Reshaping a nanobody against a bacterial thioredoxin

The target is a thioredoxin from Betaproteobacteria, a member of a protein family known for thiol-disulfide exchange.

Target sequence: MGPLRLAALAAFALAAATATAEPGPSGQLALATNLQADGQEARGRKAPVVILFSLPGCPYCEIVRRSHLLPMLRDPKAAPVIVRQIDVDSDQAVVGFDGKATTHAAIARAHDVRAVPVVAFWDGDGRPLADPLRGMLLPDFYSAYLDSAIESARARLAGRR

The binder is a nanobody, numbered sequentially along its chain rather than by an antibody scheme.

Starting sequence: DVQLVESGGGLVQAGGSLGLSCAASGTLPKVSFMGWYRQAPGKQREMVATSDEEGDTIYADSAKGRFTISRDNAKNTVYLQMNSLKPEDTAVYYCNYSVLGGGFFLGAYWGQGTQVTVSS

The site centres on the target's loop from L55 to C58 and the helix that follows, bearing P59, Y60, E62, I63 and R66. Alongside run two more loops, A115 to P117 and R134 to L137. All structures and binding effects here are computed, not measured. Each step makes one or more replacements in the binder and is compared with the reference, the best design up to that point.

The first step is G102L/F104I, in CDR3. G102 only grazes the target's L137, while F104 rests against A115, V116, R134 and G135. The pair likely makes the nanobody a looser binder than the reference, so it is dropped. L102 gains nothing, and I104 keeps only A115. A short, branched side chain probably cannot span both target loops as the ring does, though the leucine may share the blame.

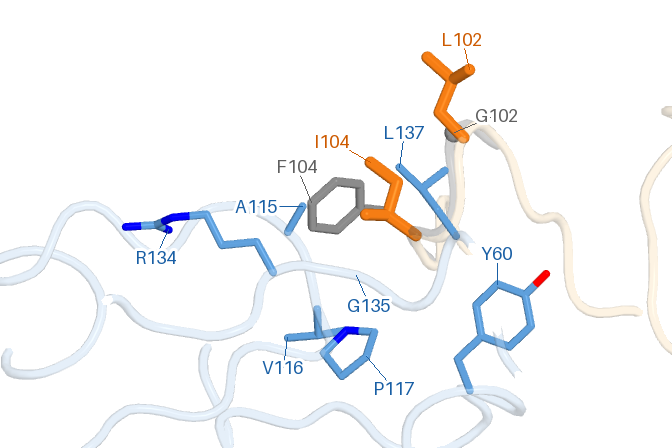
F104I and G102L near the target's A115, V116, R134, G135 and L137, with old side chains gray, new ones orange and target residues blue. In every panel, a dashed line is a polar contact in that particular model; the text follows the consensus of the predictions, so the two can differ.

Next comes Y59N/F105K. The binder's Y59, in CDR2, makes a backbone hydrogen bond to the target's R66. F105, in CDR3, lies among L55, G57, C58, P59 and V116, and pairs its backbone with that of V116. Carrying both replacements, the binder is predicted to attach far less firmly, and neither is kept. No reliable pose emerges, so the new contacts are unknown. A charged lysine in so nonpolar a pocket is a plausible cause, but its effect cannot be separated from that of Y59N.

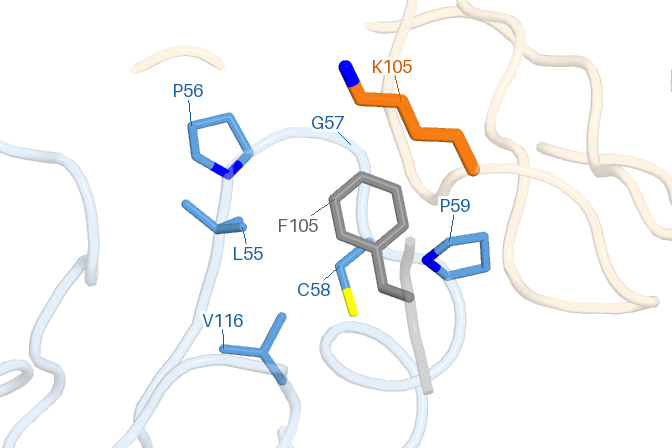
F105K, with the variant laid onto the earlier pose, beside the target's L55, G57, C58, P59 and V116.

L100W enlarges a CDR3 side chain that leans on the target's P59 and Y60. The model says it greatly weakens the interface, and leucine stays. Tryptophan keeps those partners and adds C58 and P117, but the binder's F105 loses touch with P59. The bulky ring may gain its contacts by unseating a neighbour.

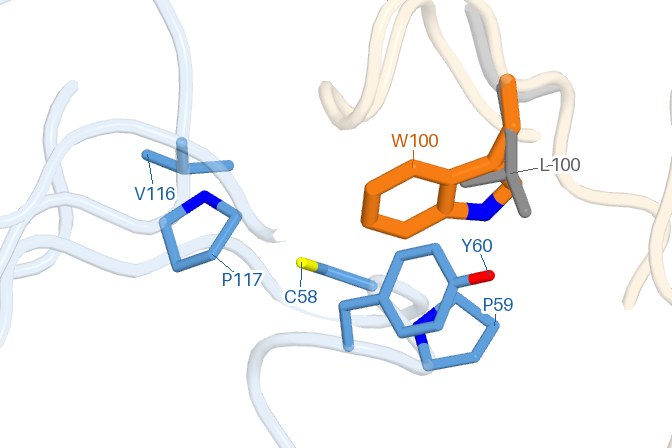
L100W against the target's C58, P59, Y60 and P117.

I58L alters a CDR2 residue that touches only I63 on the target's helix. In the prediction the change seems to help, and it enters the reference. Leucine reaches E62 and R66 as well as I63, probably because branching farther from the backbone lets it lie along the helix. Elsewhere, the binder's D61 gains a hydrogen bond to the target's S26, Y59 and D61 lose their polar links to R66, and W110 leaves P56. Those links to R66 appear dispensable.

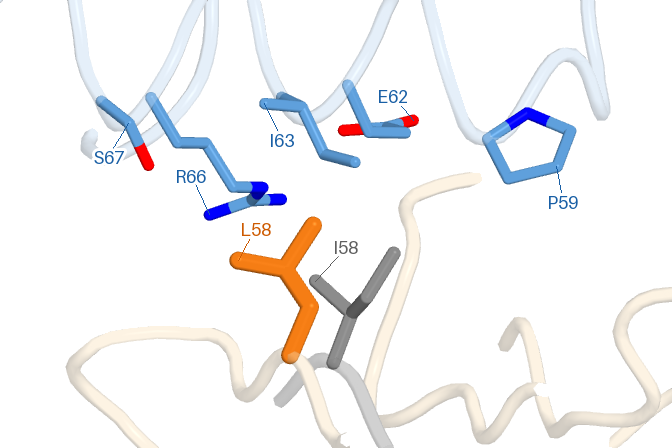
I58L beside the target's E62, I63 and R66.

S98T adds a methyl group to a CDR3 serine that touches the target's P59 and hydrogen-bonds to the backbone of G57. It likely makes the binder much looser than the reference and is set aside. Threonine still meets P59, but the bond to G57 disappears, as does the one from the binder's D61 to S26. There may be too little room for a branched side chain so close to the target's backbone.

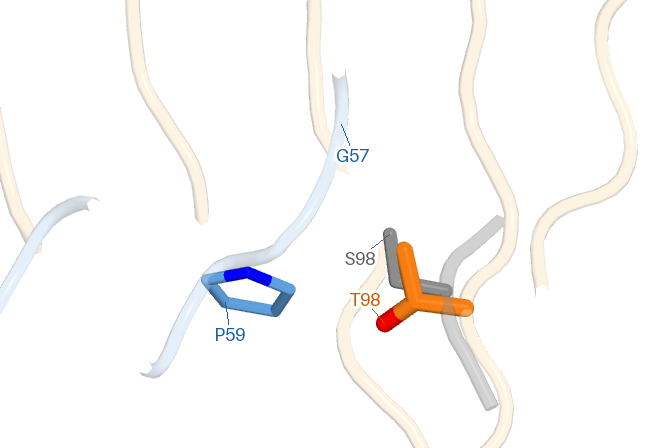
S98T next to the target's G57 and P59.

F33S/L58I shrinks a CDR1 ring that touches the target's P59 and undoes the leucine lying along E62, I63 and R66. With this pair, the binder is expected to attach less firmly, so the reference stands. S33 still reaches P59, I58 falls back to I63 alone, and the binder's D61 again lets go of S26. Isoleucine has already fared worse than leucine here, so the cost of the serine, if any, is unclear.

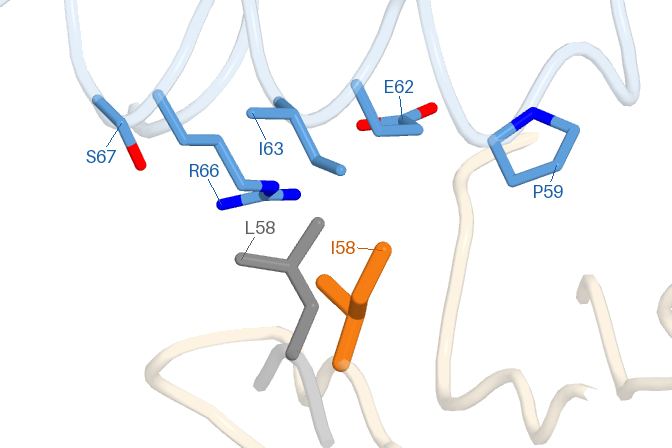
L58I beside the target's E62, I63 and R66.

F105Y puts a hydroxyl on the ring seated among the target's L55, G57, C58, P59 and V116. According to the model it weakens the interface, and it is discarded. Tyrosine keeps the same partners and the backbone bond to V116, so the contacts do not explain the loss. The hydroxyl may be awkward to fit into a largely nonpolar pocket.

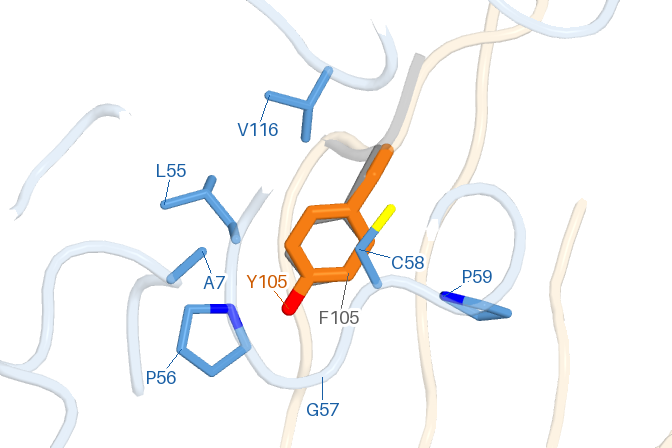
F105Y, with the old binder laid onto the new pose, among the target's L55, G57, C58, P59 and V116.

G102D/G103Y gives side chains to two CDR3 glycines. G102 skims the target's L137, and G103 shares a backbone hydrogen bond with M136. The computed effect is that the change hurts badly, so both glycines remain. D102 forms a backbone hydrogen bond to Y60, and Y103 keeps the M136 bond while pressing against M136 and L137. However, the binder's L58 loses E62 and R66, its K64 comes near the like-charged R66, and its Q44 meets Q28 and L31. The loop may need a glycine's flexibility, with the binder shifting when that is lost, but either replacement could be responsible.

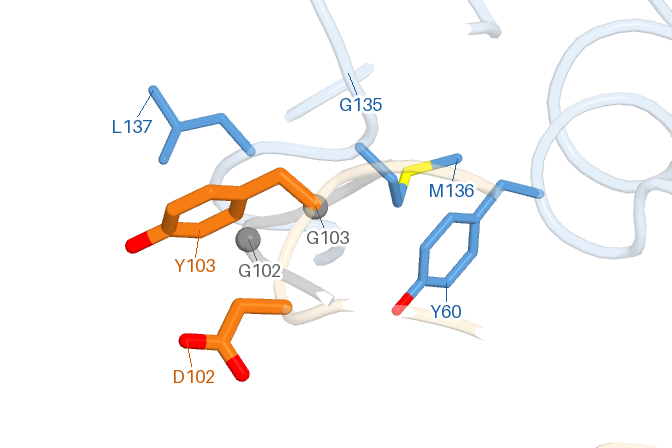
G103Y and G102D near the target's Y60, M136 and L137.

F104H changes the ring that spans the target's A115, V116, R134 and G135. It likely leaves the binder far looser, and it is rejected. Histidine holds only A115 and G135. The binder's L58 also slips off E62 and R66, while W110 returns to P56. A smaller, more polar ring seems unable to cover this patch, which echoes the contacts lost with isoleucine.

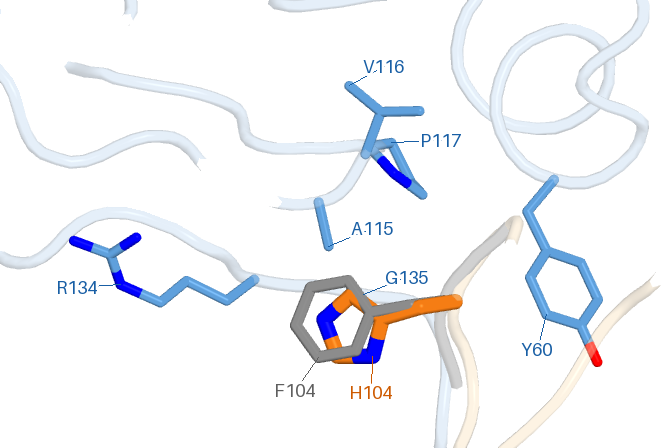
F104H beside the target's A115, V116, R134 and G135.

S98A removes the hydroxyl from the serine that bonds to the target's G57 and touches P59. Carrying it, the binder is predicted to attach more firmly, and this design becomes the reference. Alanine keeps P59 and gives up the hydrogen bond. Threonine also loses that bond, with the opposite result, so size probably matters more here. A buried hydroxyl must shed its water, and its bond may not repay that cost.

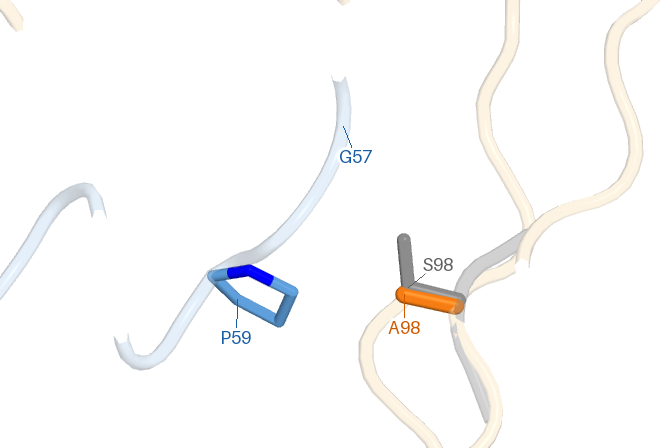
S98A next to the target's G57 and P59.

A108P replaces a CDR3 alanine that just brushes the target's G57. The model says the interface becomes much weaker, so alanine is retained. Proline makes no lasting contact with the target, and the binder's W110 picks up P56. Such small shifts hardly account for the loss. Proline restricts the backbone and lacks an amide hydrogen, so it may distort the loop carrying F104 and F105.

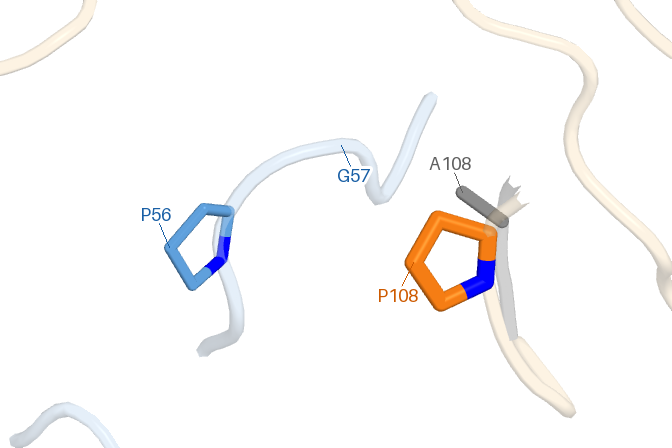
A108P near the target's P56 and G57.

L58M puts an unbranched chain in place of the leucine against the target's E62, I63 and R66. The change seems to hurt predicted binding and is not adopted. Methionine keeps E62 and I63 but misses R66, and the binder's F33 loses a contact it has by now made with Y60. As isoleucine also falls short, the fit appears to depend on leucine's shape as well as its nonpolar character.

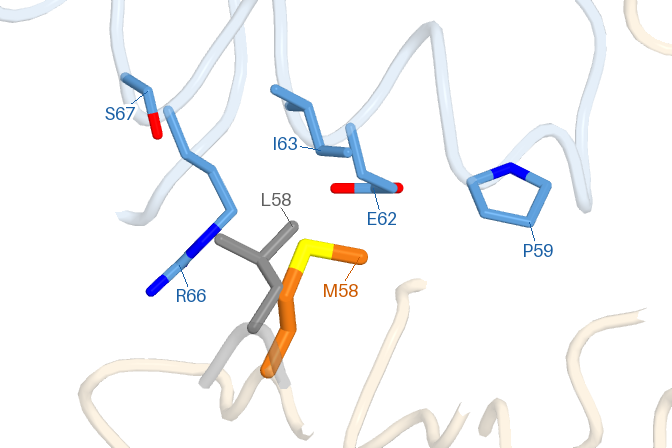
L58M beside the target's E62, I63 and R66.

N96Q/L100V lengthens one CDR3 side chain and shortens another. N96 scarcely reaches the target's G57, while L100 sits against P59 and Y60. The pair likely makes a tighter binder, and both are carried forward. Q96 hydrogen-bonds to the backbone of G57, and V100 touches only Y60. Glutamine's extra carbon plausibly brings its amide within range, and valine may ease crowding near P59, but neither is tested alone.

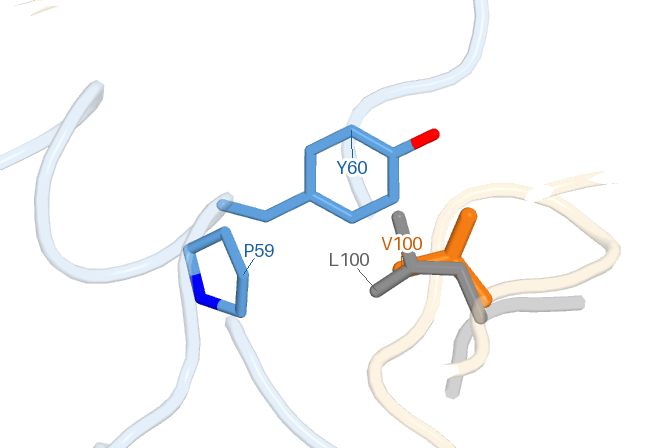
L100V against the target's P59 and Y60.

F104Y adds a hydroxyl to the ring lying across the target's A115, V116, R134 and G135. With it, the binder is expected to attach about as firmly as before, so the reference is unchanged. Tyrosine keeps all these partners, and the binder's D61 bonds to S26. A full-sized aromatic ring seems to be what counts, and a hydroxyl is tolerated here, unlike at position 105.

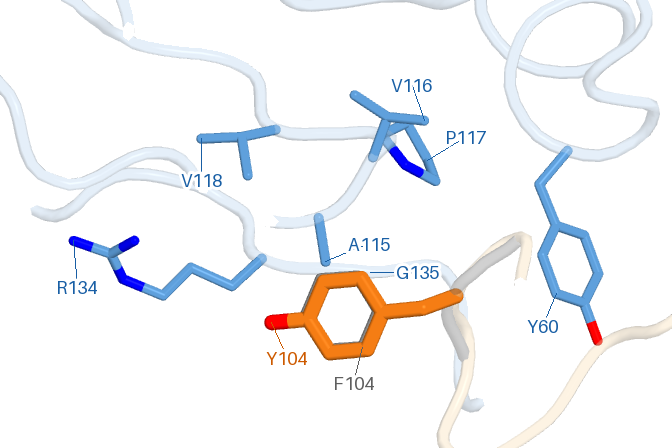
F104Y beside the target's A115, V116, R134 and G135.

F105I swaps the ring among the target's L55, G57, C58, P59 and V116 for a branched aliphatic chain. The model says this weakens the interface, and phenylalanine stays. The backbone bond to V116 survives and the binder's D61 bonds to S26, but the new side chain reaches only C58. Isoleucine, although nonpolar, probably leaves much of the pocket empty.

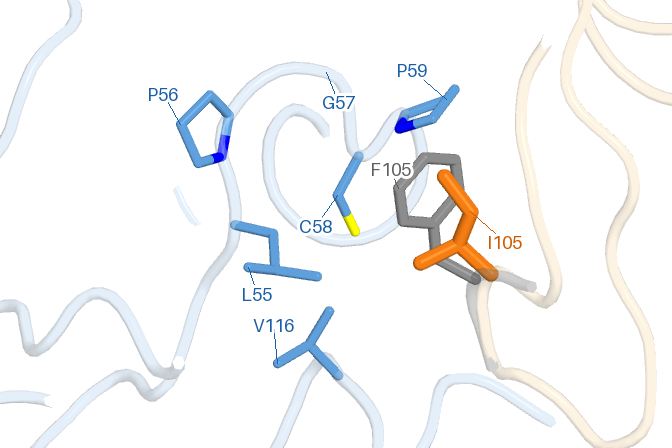
F105I among the target's L55, G57, C58, P59 and V116.

T50I alters a CDR2 threonine at the edge of contact with the target's P59. The change seems to do little to predicted binding and is left out. Isoleucine settles against P59, and the bond from the binder's D61 to S26 appears again. That bond turns up in better, worse and unchanged designs, making it a poor guide. The added packing may offer little because other side chains already surround P59.

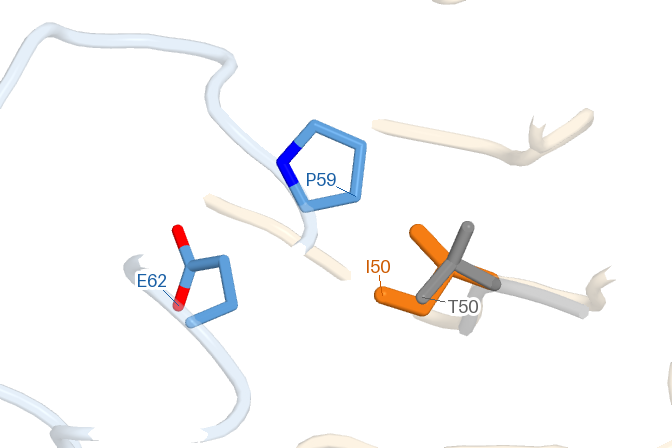
T50I near the target's P59 and E62.

F33Y modifies the CDR1 ring, which now touches the target's P59, Y60 and I63. It likely makes the binder neither appreciably tighter nor looser, and the reference is kept. Tyrosine meets the same residues, with the binder's D61 once more bonding to S26. The ring presumably does the work, since the hydroxyl finds no partner on the target.

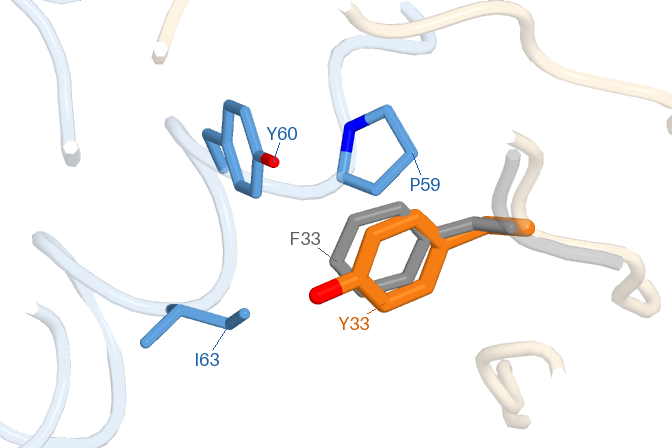
F33Y against the target's P59, Y60 and I63.

The best design overall carries I58L/N96Q/S98A/L100V. It is predicted to bind far better than the starting nanobody, and its interface is modelled with confidence.

Final sequence: DVQLVESGGGLVQAGGSLGLSCAASGTLPKVSFMGWYRQAPGKQREMVATSDEEGDTLYADSAKGRFTISRDNAKNTVYLQMNSLKPEDTAVYYCQYAVVGGGFFLGAYWGQGTQVTVSS

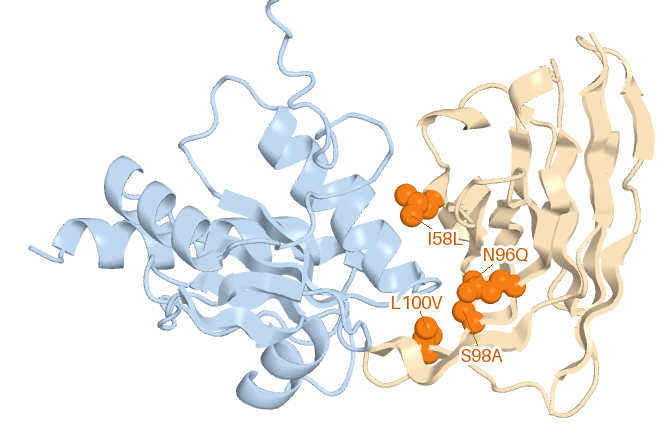
The whole final complex, with the target pale blue, the binder pale orange and the side chains that differ from the start as orange spheres.

The predictions favor a binder anchored by the tip of CDR3. Position 105 does best with phenylalanine, filling the pocket between the target's L55 to P59 stretch and V116. Position 104 needs a large ring, phenylalanine or tyrosine, across A115, V116, R134 and G135. Backbone hydrogen bonds from the binder's G103 to M136 and F105 to V116 hold this loop in place.

Around the target's G57, P59 and Y60, the predictions favor close fit without crowding: alanine at binder position 98, and glutamine at 96 together with valine at 100. Along the helix, they prefer leucine at 58 and accept either phenylalanine or tyrosine at 33. The framework completes the modelled interface, with Y37 on the target's G57, M47 on E62 and R66, and D61 in a salt bridge with R74, though none of these binder positions is varied.

The predictions argue against threonine at 98, tryptophan at 100, proline at 108, smaller side chains at 104, isoleucine or tyrosine at 105, and replacing both glycines at 102 and 103. On this target, an added contact or hydrogen bond appears to be worth little if it disturbs how the other side chains sit.